A glutamine near the end of a helix, offering both side chain and backbone to a partner, marks this site on an HTH arsR-type domain-containing protein. The binder is a nanobody (VHH). Nothing here is assayed: all structures and effects on binding are model predictions.

Target sequence: MYYRTMQEDQAISALNALAHTQRLRVFRALVVAGPGGLTPSTLADQLDVARNTLSFHLKELAHAGLVTIEQQGRNLIYRAEYGHMNGLIGYLTEHCCQGGVCEVSPSKTCC

Starting nanobody: DVQLQASGGGSVQAGGSLRLSCVASQNVFGFITTGWYRQVPGSQRERVALIRFDSPDYAGSVEGRFTISRDNAKNSIYLQMNNLKPEDSAVYYCRAARYDVYWGQGTQVTVSS

Structure prediction before any mutation:
Amino acid sequence: MYYRTMQEDQAISALNALAHTQRLRVFRALVVAGPGGLTPSTLADQLDVARNTLSFHLKELAHAGLVTIEQQGRNLIYRAEYGHMNGLIGYLTEHCCQGGVCEVSPSKTCC
Amino acid sequence: DVQLQASGGGSVQAGGSLRLSCVASQNVFGFITTGWYRQVPGSQRERVALIRFDSPDYAGSVEGRFTISRDNAKNSIYLQMNNLKPEDSAVYYCRAARYDVYWGQGTQVTVSS
């Protein structure tokens, strides 16, 4: 399977979406939830934030490709887009240390 | 299922201190939002002190007097409550959020003038 390399404009869009305290918390909560995702009402309850504030941030994250939306009946299920996040990390660390070995983060499997 | 057990409440005079503890049966405090709420009869539960991921978040009325801490190895959170005032009297509930929201049964704090 071929993986797409993230481009600079996608990286900027993702970074801009995450450069906000509330959006970062929303994204991290979806990462914790894993592949099953969460409804907006469960997510608002877990974060202890207002639903209207949450809706705005979810739209911003979805626009940046960082979350996906699936409709299950009347419910919307939001999930972190792990591939897009891994793409951002790969973009930021590409060619690190002049092509040498760098330890920029500990190895940890997520989803 | 996850059980949260709160303890450490009691009666103290104004200006006194108490330390609340909450022990979880599983690893649930190291994630989204965890911390302490309180409730007086007839009122809604109110935020007291939370850890939002890694960032402490205190209600203005307790800032500087209360300190939240977390010990992930013991599946526990704590609330050090100093310089207690009669208006701090309430049932204190611990809360964790991971996939679900979990609440402790509460521990009574009573501060007399």

Numbering is sequential along each chain, not by antibody convention. The glutamine, target Q46, initially meets the binder's CDR1 and CDR3 loops. Around it, the target presents hydrophobic A29, V32 and L47, basic R25 and R28, and acidic D45 and D48. Each candidate is built on the reference, the best design so far, and its mutations carry forward only if it outranks that reference.

## Candidate 1

Predicted engagement of the target by the I32V, R98I variant wanes sharply. In the reference, CDR1's I32 rests against target A29, V32, Q46 and L47, and CDR3's R98 hydrogen-bonds to Q46 through its backbone. The variant has no reliable pose, and neither mutation can be blamed alone.

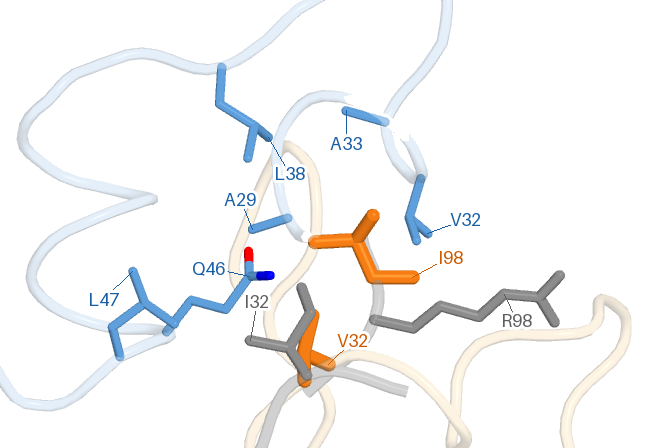
I32V and R98I (old side chains gray, new orange) beside target A29, V32, Q46 and L47 (blue). Only one of the repeated predictions is pictured each time, with dashes for its possible hydrogen bonds; some don't hold up in repeat predictions, and the text doesn't count them.

## Candidate 2

For I32V with Y99G, the computed verdict is an equivalent binder, so the reference stands. The shorter valine still reaches target V32 and L47, but not A29 or Q46. Glycine in CDR3 keeps the backbone hydrogen bond to target Q46, suggesting the tyrosine ring is dispensable.

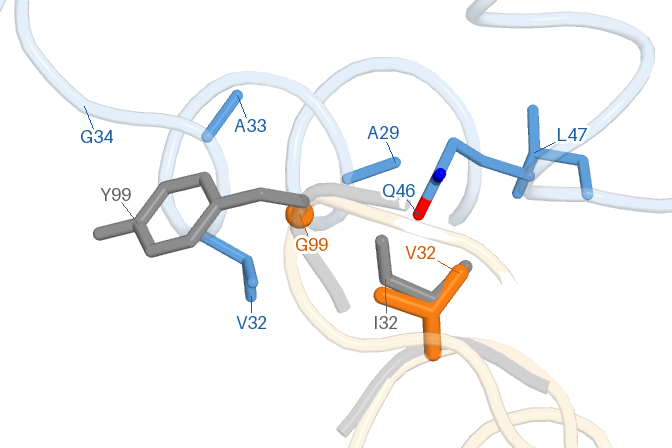
I32V and Y99G near target V32, Q46 and L47.

## Candidate 3

In short, R52Y with R98I predicts worse binding. CDR2's R52 hydrogen-bonds to the backbone of target L47 but lies against the like-charged R25. Tyrosine would remove that repulsion, yet the variant cannot be placed reliably. R98I, shared with candidate 1, is a possible cause.

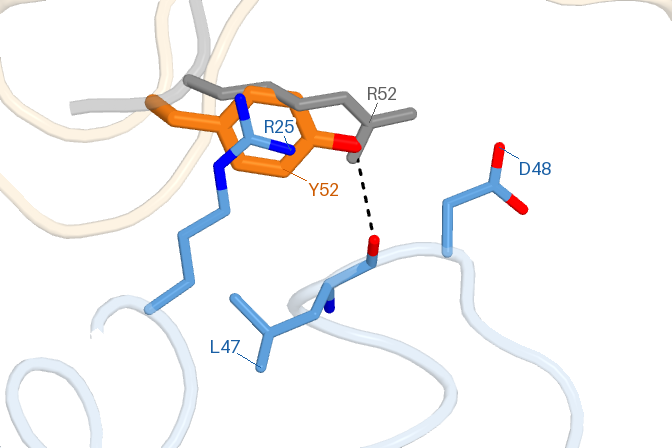
R52Y near target R25, L47 and D48.

## Candidate 4

With F31V and R52N, modelled affinity falls steeply. CDR1's F31 only grazes target V32. Asparagine may be too short to replace R52 against target R25 and L47, but no dependable pose emerges to check this.

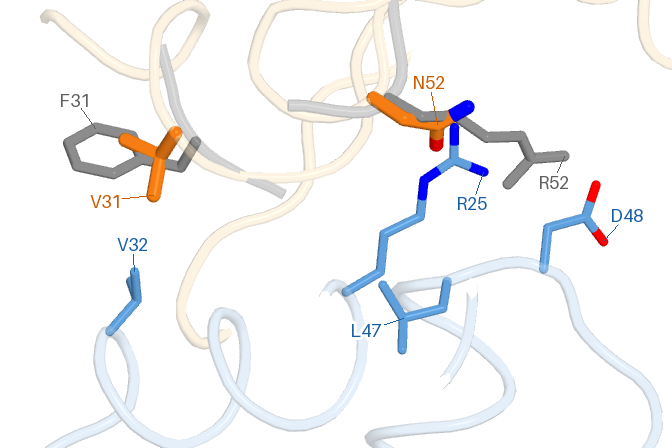
R52N and F31V near target R25, V32 and L47.

## Candidate 5

The F53Y, D54Y pair is predicted to hurt badly. In CDR2, F53 lies against target R25, R28 and A29, while D54 brushes R28. Adding bulk and removing an acid beside these arginines may explain why the variant finds no settled position.

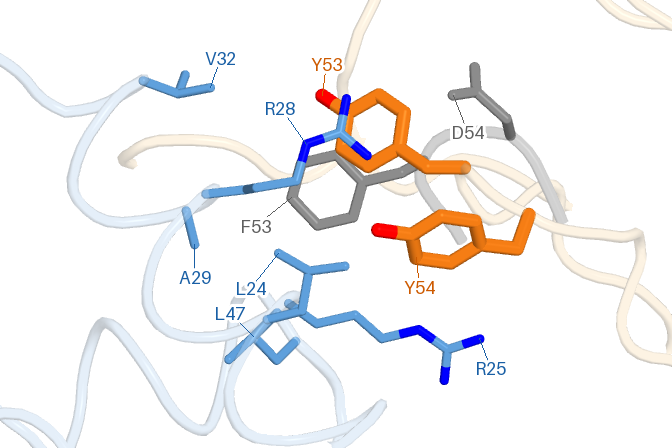
F53Y and D54Y laid onto the reference pose near target R25, R28 and A29.

## Candidate 6

Modelled engagement by the L50H, F53K, Y99S variant drops sharply, leaving its placement uncertain. In the reference, CDR2's L50 hardly reaches target D48, and Y99 bonds to target Q46 through its backbone. F53K would replace a packed ring with positive charge beside target R25 and R28, a plausible but unisolated penalty.

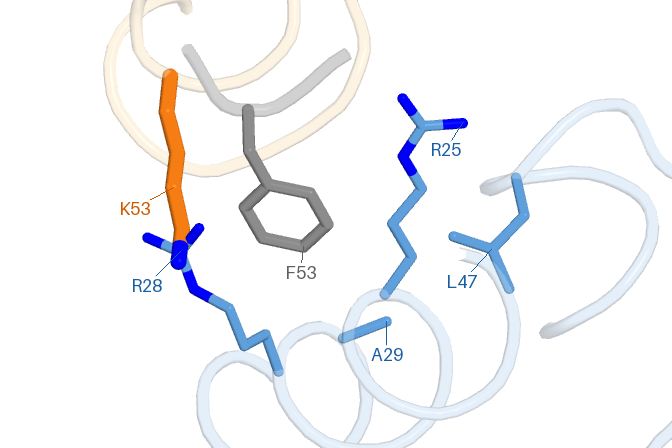
F53K laid onto the reference pose near target R25 and R28.

## Candidate 7

For F31M with Y99L, the predicted verdict is an impaired binder, with no trustworthy pose. F31 only skims target V32, and leucine could in principle keep the backbone bond to target Q46, so the contacts do not explain the loss.

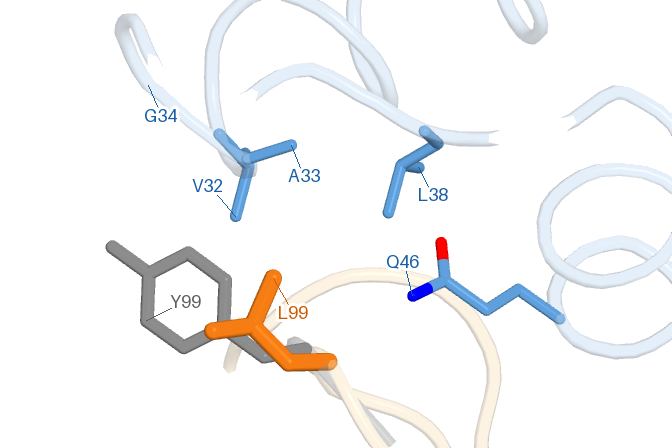
Y99L near target V32, L38 and Q46.

## Candidate 8

R52Y with D54E is expected to bind better, and becomes the reference. Y52 keeps the contact with target R25 and the hydrogen bond to L47's backbone, adds packing against L47, and removes the charge repulsion. E54, one methylene longer than aspartate, forms a salt bridge with target R28.

Binder framework R47 also gains packing, a hydrogen bond and a salt bridge with target D48. Binder I32 and V101 lose their packing against target L47 and Q46, respectively, and binder R95 loses its salt bridge to D45. Both mutations appear to suit the basic patch, though their shares are unresolved.

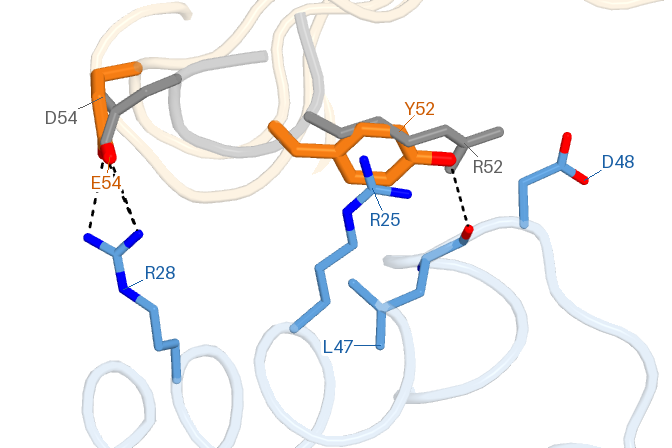
R52Y and D54E near target R25, R28 and L47.

## Candidate 9

With F29S and Y99G, predicted affinity rises, and both carry forward. CDR1 position 29 has no persistent contact before or after. Y99 by now only grazes target V32, A33, T42 and Q46, whereas glycine restores the backbone bond to Q46, perhaps by letting the loop sit closer.

Binder T33 gains contact with target L47. Binder I32 and R47 stop packing against target A29 and D48, respectively, and R98 loses its bond to Q46. Given candidate 2's tie, glycine cannot take sole credit.

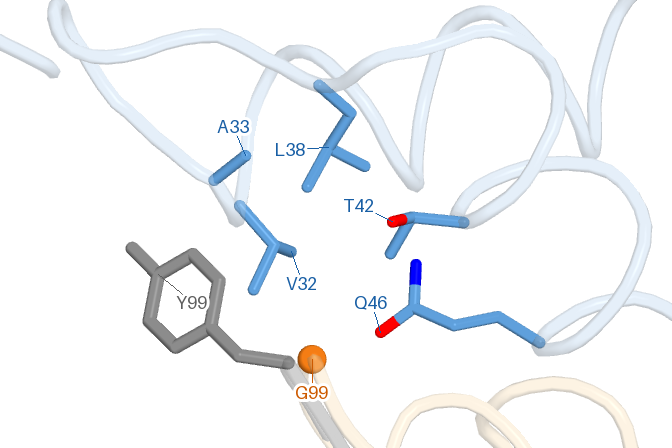
Y99G near target V32, T42 and Q46.

## Candidate 10

The T33P, Y52M pair seems to hurt severely in the model, which yields no firm pose. Proline cannot donate a hydrogen bond, so it probably breaks the link from CDR1's T33 to the target Q46 backbone. Methionine lacks the hydroxyl that likely ties Y52 to the target L47 backbone.

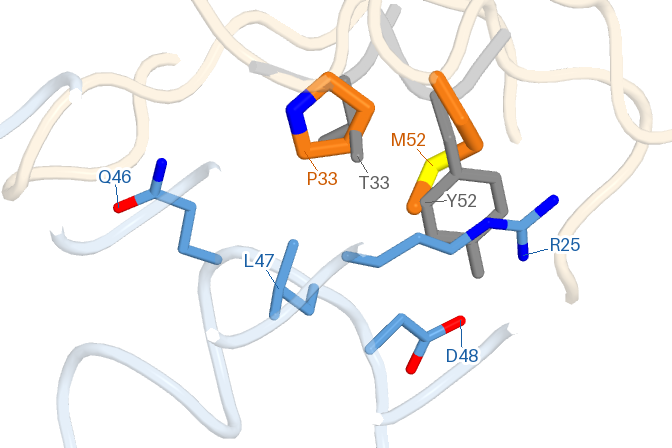
Y52M and T33P near target R25, Q46 and L47.

## Candidate 11

Computed engagement by the I32K, R95G variant wanes greatly, and its placement is unresolved. Lysine would put charge against hydrophobic target V32, while glycine removes the CDR3 side chain that hydrogen-bonds to the backbone of target D45. Either could be responsible.

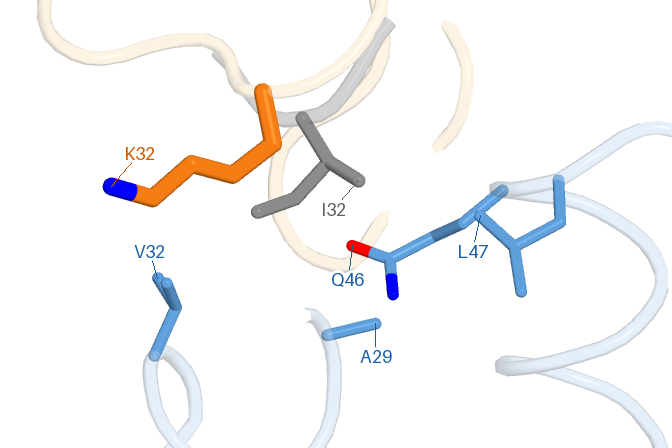
I32K laid onto the reference pose near target V32 and L47.

## Candidate 12

For I32N, F53Q and A97Y, the modelled verdict is a severely impaired binder without a credible pose. Polar amides replace hydrophobic side chains facing target V32, R28 and A29. In CDR3, tyrosine may also be too large for the space A97 occupies against target Q46.

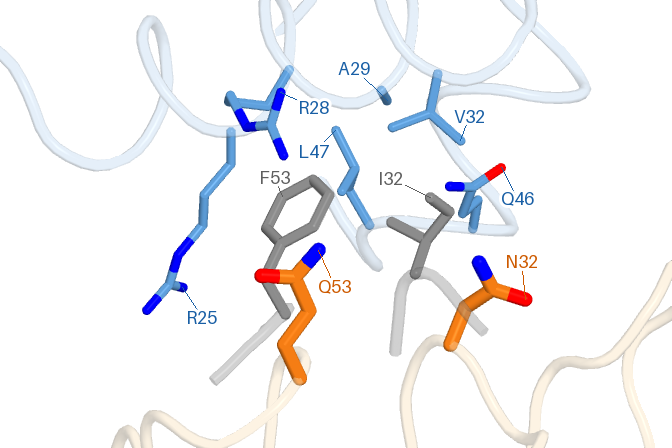
F53Q and I32N near target R28, A29 and V32.

## Candidate 13

In brief, R95H with V101S predicts much worse binding. Both CDR3 residues hold target D45 in the reference, R95 by a hydrogen bond and V101 by packing. Histidine may lack the reach and serine the nonpolar surface, though no reliable pose confirms either.

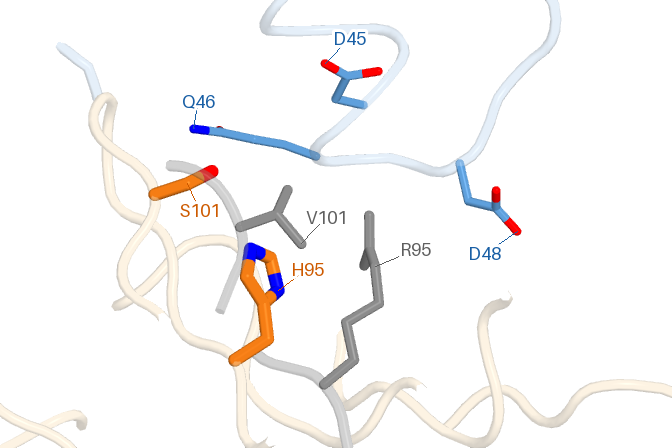
V101S and R95H near target D45, Q46 and D48.

## Candidate 14

With Y52F and R95S, expected affinity falls steeply and the pose becomes uncertain. Phenylalanine drops the hydroxyl and serine is far shorter than arginine, so the hydrogen bonds to the backbone of target L47 and D45 are probably both lost.

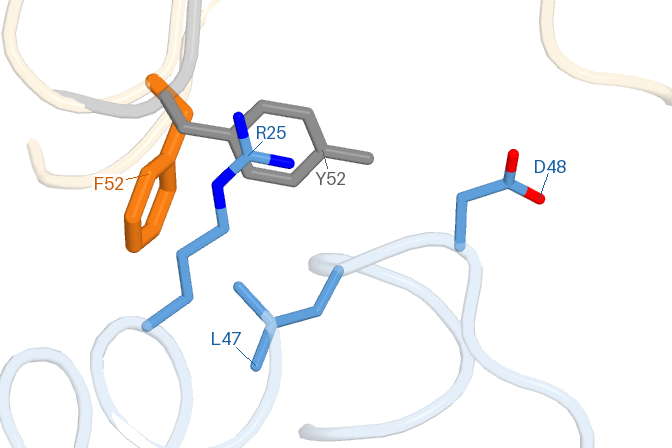
Y52F near target R25, L47 and D48.

## Candidate 15

Together, I32V, T33V and E54D seem to do little to predicted binding, and are not kept. Binder V32 adds contact with target Q46, while V33 still touches target L47 but loses the bond to Q46. D54 gives up the salt bridge to target R28, and F53 leaves target A29. Binder R95 may compensate, gaining a salt bridge to D45 and a bond to Q46's backbone.

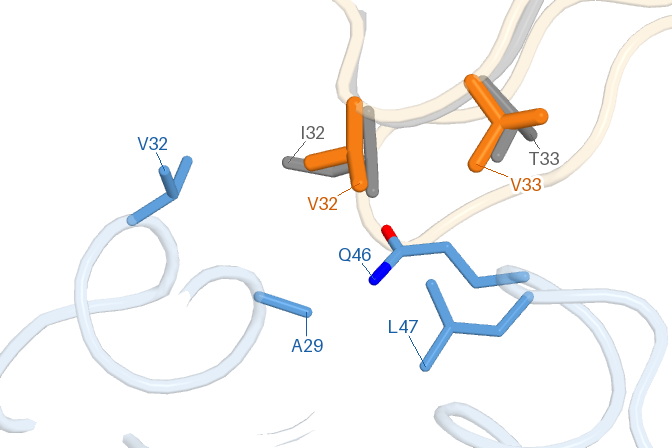
I32V and T33V near target V32, Q46 and L47.

## Candidate 16

Predicted engagement by the G30R, I32V, D100E variant intensifies, making it the reference. Binder V32 touches target Q46 as well as target V32, which binder R98 now also contacts, while F53 loses target A29. Positions 30 in CDR1 and 100 in CDR3 make no lasting contact before or after. Since I32V also appears in two ties, the contacts explain this gain only partly.

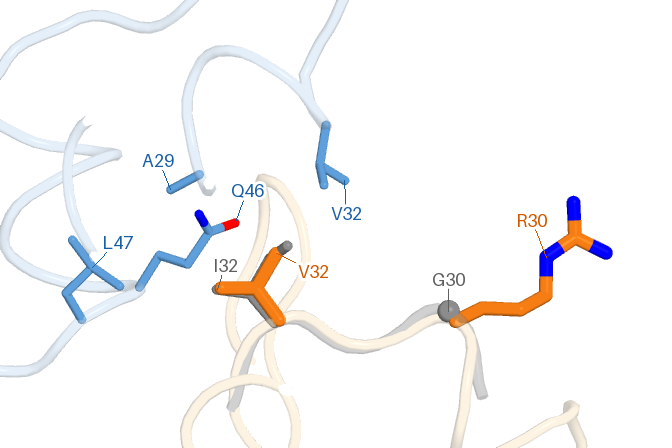
I32V and G30R near target V32 and Q46.

## Candidate 17

For Y52Q, R98I and G99N, the computed verdict is a greatly impaired binder. Q52 keeps tyrosine's contacts and adds a hydrogen bond to target R25, and F53 regains target R25 and A29. I98 trades packing against target V32 for a backbone bond to Q46, N99 loses its own bond there, and binder T33 leaves target L47. These exchanges do not readily explain so large a drop.

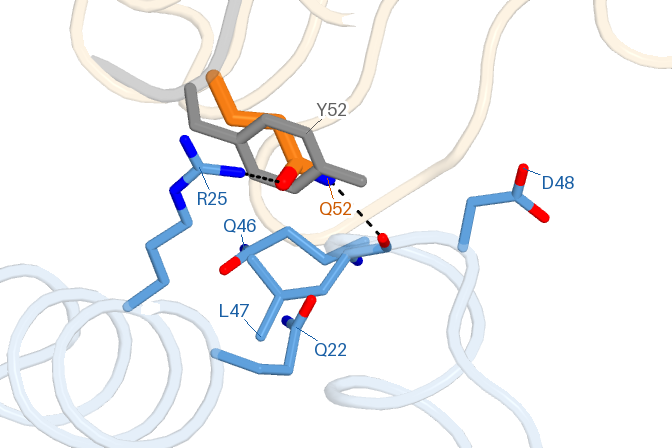
Y52Q near target R25, Q46 and L47.

## The final design and the target's preferences

Candidate 16 is the best overall, carrying F29S, G30R, I32V, R52Y, D54E, Y99G and D100E. It is predicted to bind far better than the start, with moderate confidence in its interface.

Final nanobody: DVQLQASGGGSVQAGGSLRLSCVASQNVSRFVTTGWYRQVPGSQRERVALIYFESPDYAGSVEGRFTISRDNAKNSIYLQMNNLKPEDSAVYYCRAARGEVYWGQGTQVTVSS

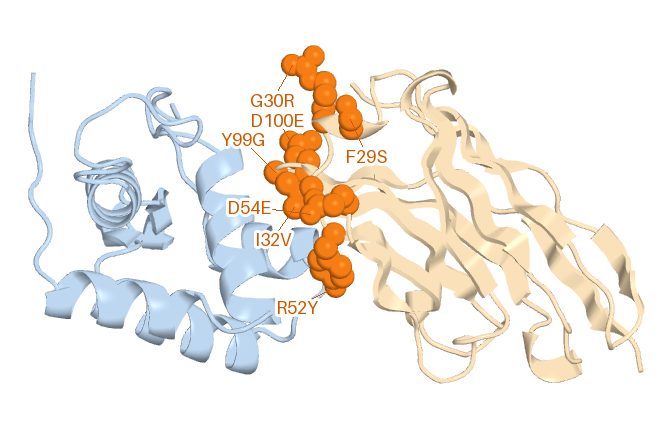
The final complex, with the target pale blue, the binder pale orange and mutated side chains as orange spheres.

The predictions favor hydrogen bonds along the target backbone, from binder R95 to D45, T33 to Q46, Y52 to L47 and R47 to D48, with framework Y37 also holding D48. They favor complementary charge too: binder E54 and D57 pair with target R28 and R25, and binder R47 with D48.

On the binder, the preferred side chains are valine or isoleucine at 32, tyrosine at 52, phenylalanine at 53, arginine at 95 and 98, and compact residues at 97, 99 and 101, with glycine at 99. The T33 hydrogen bond and E54 salt bridge appear expendable when other contacts form.

The predictions disfavor polar or charged replacements at 32 and 53, proline at 33, isoleucine at 98 and the loss of R95. Each occurs only alongside other mutations, so these cautions remain inferences.